A nanobody interface with a HicB family antitoxin

The starting design is a nanobody that rests mainly on helices of its target, a type II toxin-antitoxin system HicB family antitoxin from a Betaproteobacteria bacterium. All structures and effects on binding described here are computed, not measured.

Target sequence: MTFFVEGLSRHHEPETQVRRIGEYQTVAEAIAVAQRTVDEFLRRERKPGMDAKALFSHYQAHGEYPFIFRDDDKTINVPGFNHAHYAMIRAAELCGGKK

Starting nanobody: QVQLVESGGGSVQAGGSLRLSCAASGNILNDYALGWFRQGPGKEREGVASILPLLDMTYYTDSVKGRFTISQDNAKNTIYLQMNSLKPEDTAMYFCAGGLPEDLYNSGDEEYLYWGRGTQVTVSS

Predicted complex (target, then binder):
């Protein structure tokens, strides 16, 4: 059983909007990779003075959205992972501390 | 399972005000976008206002900006719609809905996952 992770970048040109991030043997591995994809963007793009609202809005506009697919099913029910929900929670965590 | 219960509908004269409430089951406000939709006679159901409570982000359709205000009381797991300067064209069944955070700006109803039964608002001339 193989899980694919693909990234969607809505602001890219059509031919580069979707990239294959990787293939994994477990859903846990795929979730970890999807989470890292979001975390890397948020950490890289966060600037001093951004609150969580600004960082989340920036992710929604410019971020890569990881999706997880099963090899024999184009959709999967992956408990505990949705890219926008994860990004929202992480933006709040990264920006909730004092500056 | 998320359950949403609307209240506060009724009849009012044009220029009047009403406040709608939507009580959510469970402690779900910090995980979802929540919003108000309405369906007027002979019309499609359309988005009115939405909120992402964790980040206090809001969105309004153009027809209600400046007149309607969405707000939250996180302790009561409830969102509100304050409707001021009501017009006859605001007459509709008003629904509370819940969706994923990416649905905050979505004025169409097809992406929202959870729906209340609705509350009627009637604005007379």
């Amino acid at each position: 059983m193989t899980f694919f992770v693909e990234g969607l970048s809505r602001h890219h040109e059509p031919e580069t909007q979707v990239r294959r991030i990787g293939e994994y043997q477990t859903v846990a591995e795929a979730i970890a990779v999807a989470q890292r994809t979001v975390d890397e963007f948020l950490r890289r793009e966060r600037k001093p003075g951004m609150d969580a609202k600004a960082l989340f809005s920036h992710y929604q506009a410019h971020g890569e959205y990881p999706f997880i697919f099963r090899d024999d099913d184009k959709t999967i029910n992956v408990p505990g992972f949705n890219h926008a929900h994860y990004a929202m929670i992480r933006a709040a965590e990264l920006c909730g501390g004092k500056k | 399972q998320v359950q949403l219960v609307e209240s506060g509908g009724g009849s009012v004269q044009a220029g009047g005000s009403l406040r709608l409430s939507c009580a959510a089951s469970g402690n779900i406000l910090n995980d979802y976008a929540l919003g108000w939709f309405r369906q007027g006679p002979g019309k499609e159901r359309e988005g009115v206002a939405s909120i992402l409570p964790l980040l206090d982000m809001t969105y309004y359709t153009d027809s209600v900006k400046g007149r309607f205000t969405i707000s939250q009381d996180n302790a009561k797991n409830t969102i509100y719609l304050q409707m001021n300067s009501l017009k006859p064209e605001d007459t509709a069944m008003y629904f509370c809905a819940g969706g994923l955070p990416e649905d905050l700006y979505n004025s169409g109803d097809e992406e929202y996952l959870y729906w209340g039964r609705g509350t009627q608002v009637t604005v007379s001339s």

Numbering is sequential along each chain rather than by an antibody convention. In the nanobody's CDR2, L52, L54, L55 and M57 cover a largely hydrophobic target patch formed by A52, K53, F56, M88, I89 and A92. In CDR1, D31 hydrogen-bonds to target H85. In CDR3, L100, P101 and E102 lie against target N82, A84, H85 and M88, with E102 hydrogen-bonding to N82. Every mutation is in the nanobody, and each variant is built on and compared with the incumbent, the best design so far.

The first variant, M57N, P101Q and E102I, is strongly disfavored by the calculation. Asparagine is shorter and more polar than the methionine lying on target K53 and F56, glutamine lacks proline's compact ring, and isoleucine cannot supply the hydrogen bond to target N82. Any of these could matter, but the variant has no reliable pose in which to examine them.

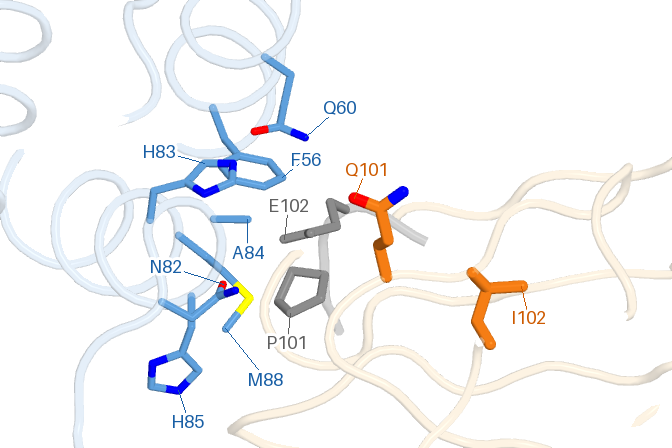
P101Q and E102I overlaid on the incumbent's pose near target N82, A84, H85 and M88, with old side chains gray, new ones orange and target residues blue. These views use one predicted model apiece and draw its polar contacts as dashes; the discussion ignores those that don't recur across predictions.

With L29T, L54I and N106Y, the modelled interface deteriorates sharply and the placement becomes uncertain. Of the residues replaced, only L54 has steady contacts, with target M88, I89 and A92. Isoleucine is equally hydrophobic but branches nearer the backbone, so shape may matter here.

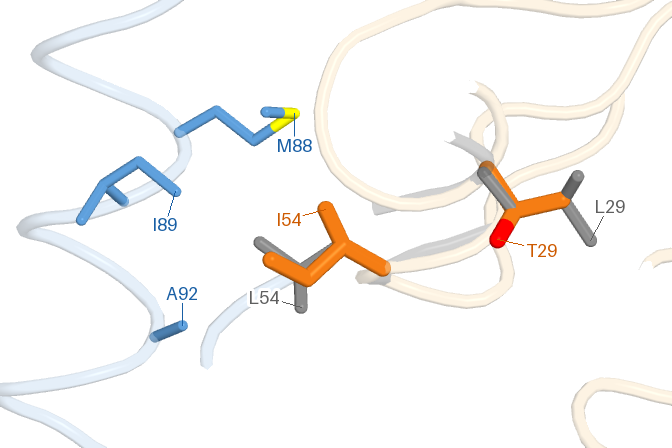
L54I and L29T, shown with target M88, I89 and A92.

Combining D31L, L55R and L100F is expected to hurt considerably. No dependable complex emerges. Arginine brings a charge to where leucine meets target A52, F56 and M88, a plausible penalty, although the hydrogen bond to target H85 is also removed and the residue beside target N82 enlarged.

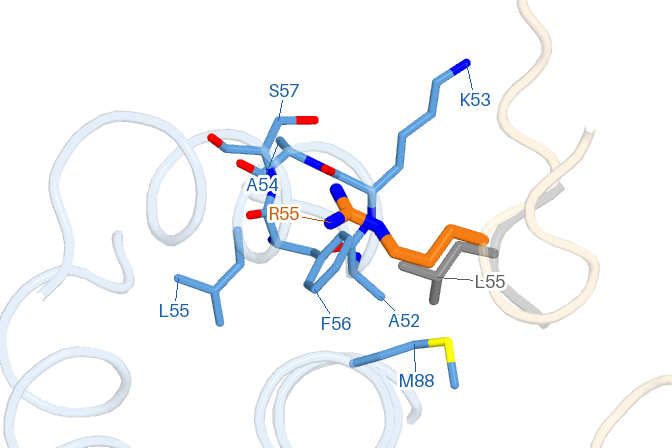
L55R overlaid on the incumbent's pose near target A52, F56 and M88.

A variant carrying L52F, L54I and L55V underperforms badly in silico, without settling on the target. All three original leucines touch target M88, and their replacements are respectively bulkier, differently branched and shorter. Hydrophobicity alone therefore seems insufficient for this patch.

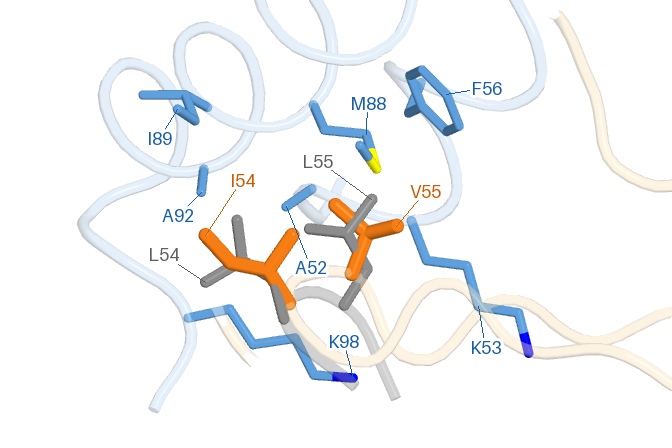
L55V and L54I, shown with target A52, F56, M88, I89 and A92.

The calculation heavily disfavors D31T, L54Y and P101H. Threonine shortens and neutralizes the partner of target H85, while aromatic rings replace two aliphatic residues touching target M88. Crowding is possible, but the pose is too uncertain to confirm it.

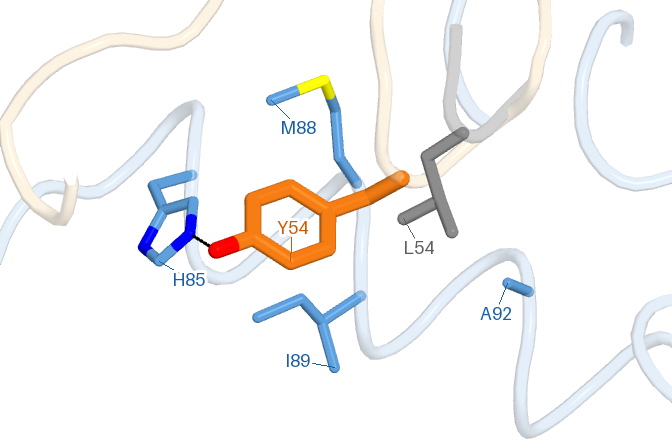
L54Y, shown with target H85, M88, I89 and A92.

For N30D, D31F and P101L, the modelled interface is much worse and no clear arrangement is found. N30 only grazes target M88 and I89, but aspartate would bring a charge near them. Phenylalanine and leucine both add bulk around target H85, and losing proline may loosen CDR3.

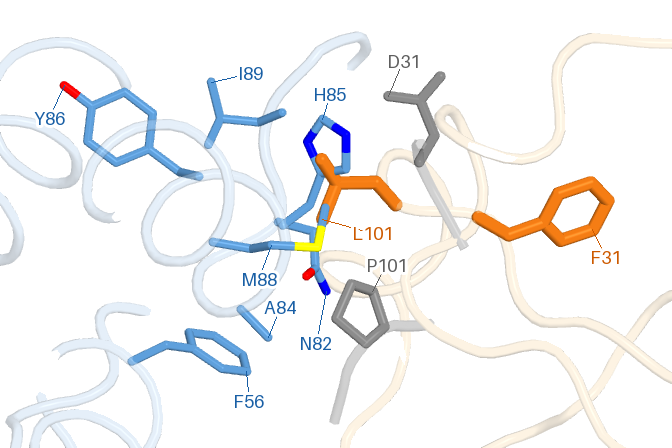
P101L and D31F overlaid on the incumbent's pose near target A84, H85 and M88.

Together, D31N, L52R and L54M underperform by a wide margin. Asparagine can still hydrogen-bond and methionine remains nonpolar, so the harshest change is arginine in place of the leucine on target F56 and M88. Without a trustworthy pose, its responsibility remains an inference.

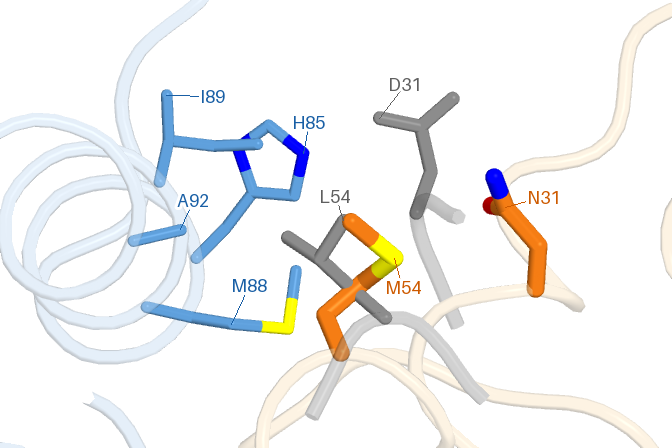
L54M and D31N overlaid on the incumbent's pose near target H85, M88, I89 and A92.

The set L52G, P101M and E102K is also predicted to hurt greatly, leaving the nanobody's position unresolved. Glycine removes the side chain covering target F56 and M88, methionine replaces the rigid proline against target A84 and H85, and lysine reverses the charge beside target N82.

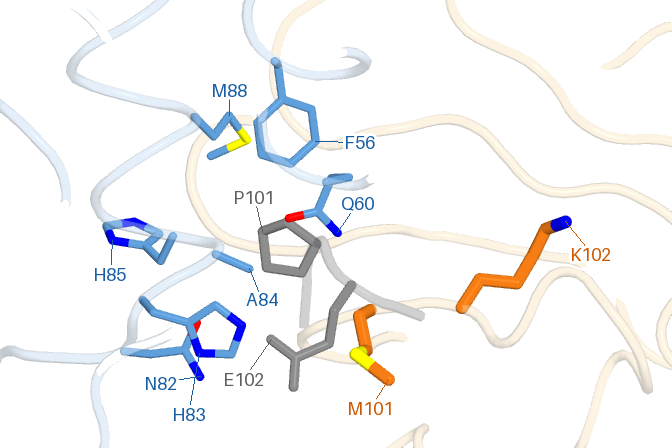
P101M and E102K overlaid on the incumbent's pose near target N82, A84, H85 and M88.

Introducing D31L, L55Y and P101R makes the modelled interface deteriorate severely. The complex is poorly defined. Leucine cannot hydrogen-bond to target H85, and tyrosine and arginine are both larger and more polar than the residues they replace on target M88, which may spoil the fit.

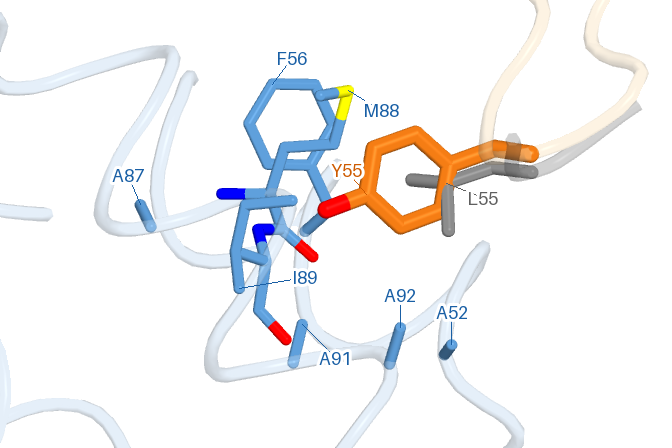
L55Y overlaid on the incumbent's pose near target A52, F56, M88 and A92.

The variant with L54I, L55Y and L100Q is strongly disfavored and yields no credible pose. It reshapes two leucines on the hydrophobic patch and makes the contact with target N82 polar. Glutamine could in principle pair with that asparagine, but no benefit is apparent in this combination.

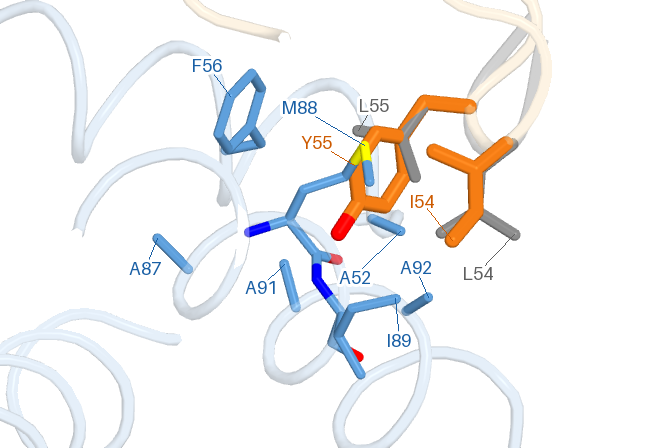
L55Y and L54I overlaid on the incumbent's pose near target A52, F56, M88, I89 and A92.

The combination D31T, G99I and N106Y outperforms the starting design in silico and becomes the incumbent. None of the new residues touches the target steadily, and the hydrogen bond from position 31 to target H85 disappears. Instead the pose shifts: nanobody Y32 settles on target A84, H85 and M88, while P101 leaves A84 and M88 and E102 leaves A84. The broad tyrosine ring may cover this helix better, though the contacts do not reveal which mutation moves it there. Since D31T and N106Y also appear in disfavored variants, neither is harmful in every context.

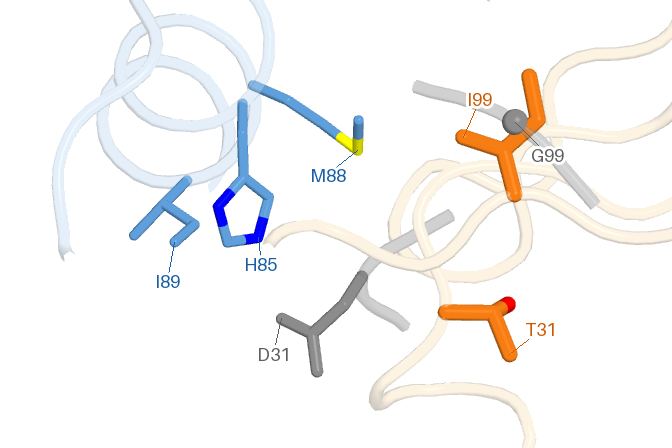
D31T and G99I, shown with target H85, M88 and I89.

Adding L29T, T58P and Y105L improves the modelled interface, and this variant becomes the incumbent with all six mutations carried forward. Positions 29 and 58 make no steady target contact before or after. Y105 only brushes target N77 and N82, whereas L105 forms a main-chain hydrogen bond with target G80. Nanobody M57 gains contact with target S57, L104 with target H85, and Y106 with target N77. Because the new bond involves only backbone atoms, leucine may help by letting the loops approach, although its effect is not isolated.

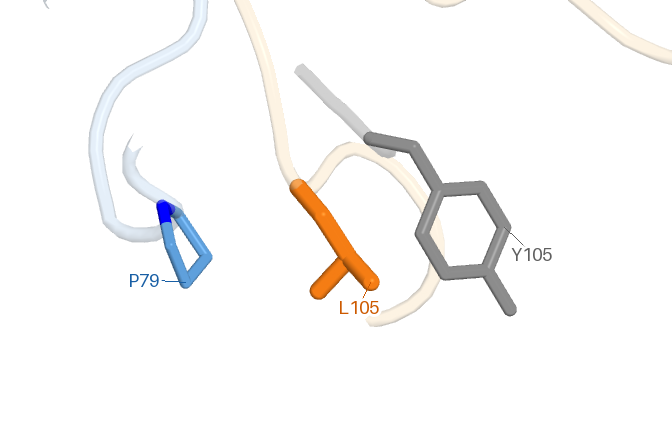
Y105L near target P79, with the previous nanobody overlaid on the new pose.

Against this incumbent, L54F, L55Y and L105T are expected to hurt substantially. No convincing pose remains. Two aromatic rings replace leucines that share target M88, and threonine, branched close to the backbone, might disturb the main-chain bond to target G80.

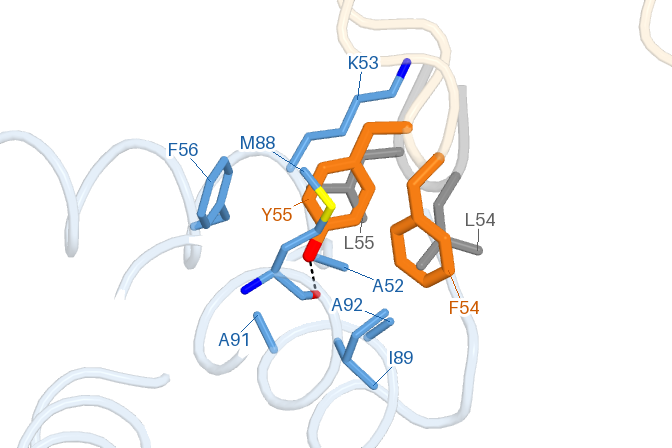
L55Y and L54F, shown with target A52, F56, M88, I89 and A92.

The calculation disfavors L52R, Y59F and L105F by a large margin and cannot place the variant reliably. Arginine again puts a charge by target F56 and M88. Y59F deletes the hydroxyl suited to hydrogen-bonding with target Q60, and L105F returns an aromatic ring to the position bonded to target G80.

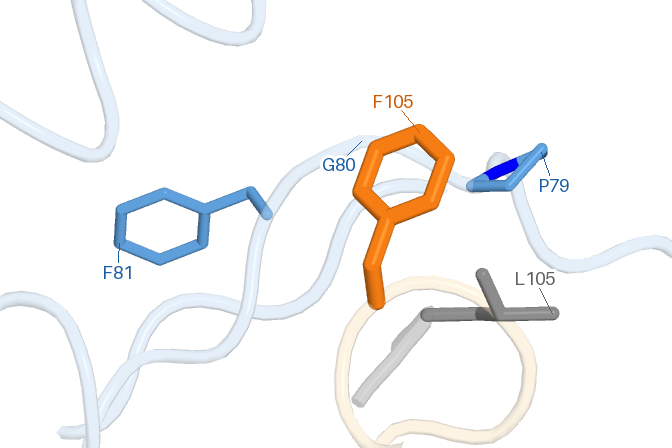
L105F overlaid on the incumbent's pose near target P79, G80 and F81.

With L55Y, L105I and Y106M, the design greatly underperforms in silico and its pose is indeterminate. In the incumbent, Y106 lies along target N77, V78 and P79 and shares a backbone hydrogen bond with N82. Flexible methionine may be a poor substitute for its flat ring, but the leucines facing target F56 and G80 change too.

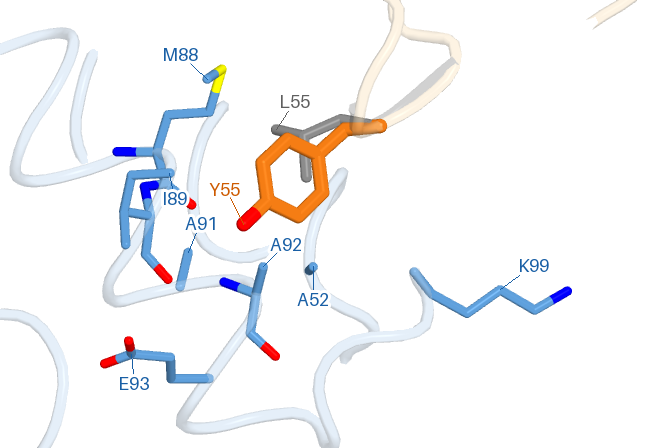
L55Y overlaid on the incumbent's pose near target A52, M88, I89 and A92.

The modelled interface worsens drastically under Y32W, L54Y and G108L, with no secure placement. Each mutation adds volume: at position 32 against target A84, H85 and M88, at 54 against M88, and at 108, where glycine just reaches target F67, N82 and H83. These sites may have little spare room.

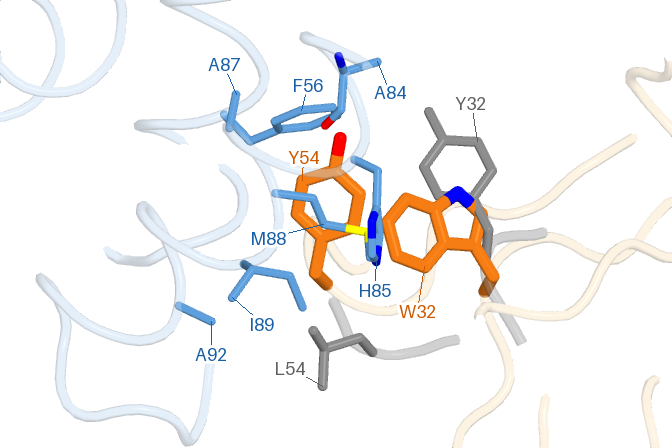
L54Y and Y32W overlaid on the incumbent's pose near target A84, H85, M88 and I89.

The mutations L52N, L104I and S107R are strongly disfavored, and the complex loses definition. In the incumbent, S107 nestles against target F67 and H83, hydrogen-bonding to H83 and to the backbone of P66, F81 and H83. Arginine is probably too long for this niche. However, asparagine also makes the contact with target F56 and M88 polar, and isoleucine reshapes the one with target N82 and H85.

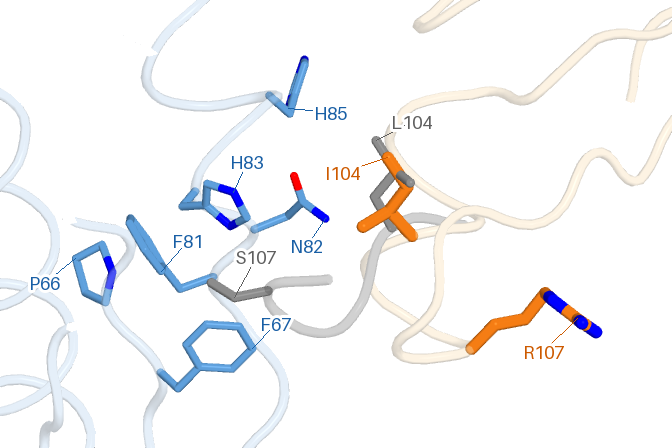
S107R and L104I overlaid on the incumbent's pose near target P66, F67, F81, N82, H83 and H85.

The best design overall carries L29T, D31T, T58P, G99I, Y105L and N106Y. It far outperforms the starting design in silico, and its interface is predicted with confidence.

Final nanobody: QVQLVESGGGSVQAGGSLRLSCAASGNITNTYALGWFRQGPGKEREGVASILPLLDMPYYTDSVKGRFTISQDNAKNTIYLQMNSLKPEDTAMYFCAGILPEDLLYSGDEEYLYWGRGTQVTVSS

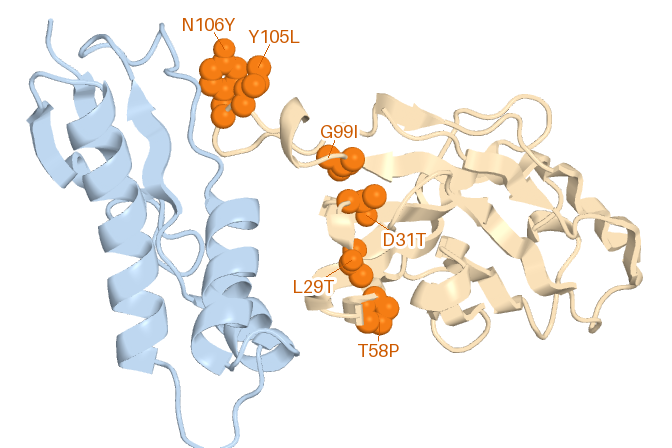
The final complex, with the target pale blue, the nanobody pale orange and side chains that differ from the start as orange spheres.

On the target's helices, the predictions favor aliphatic cover for A52, F56 and M88, supplied by nanobody L52, L54, L55 and M57. They also favor a tyrosine at nanobody position 32 across target A84, H85 and M88, with P101 and L104 against H85. At the polar rim, nanobody Y59 hydrogen-bonds to target Q60, and D56 shares a backbone hydrogen bond with target K53.

Along the target's N77 to N82 loop and the adjoining strand, the favored design uses a close-fitting CDR3. It has leucine at 105, bonded through its main chain to target G80, a flat tyrosine at 106 over target N77 to P79, and a small hydrogen-bonding serine at 107 beside target P66, F67 and H83. Y106 and D109 add backbone hydrogen bonds with target N82.

The predictions argue against replacing the CDR2 leucines, whether with charged, polar, aromatic, smaller or differently shaped aliphatic residues, and against added bulk at nanobody positions 32, 107 and 108. Because mutations always come in groups, these preferences describe combinations, and the contribution of any single residue remains an inference.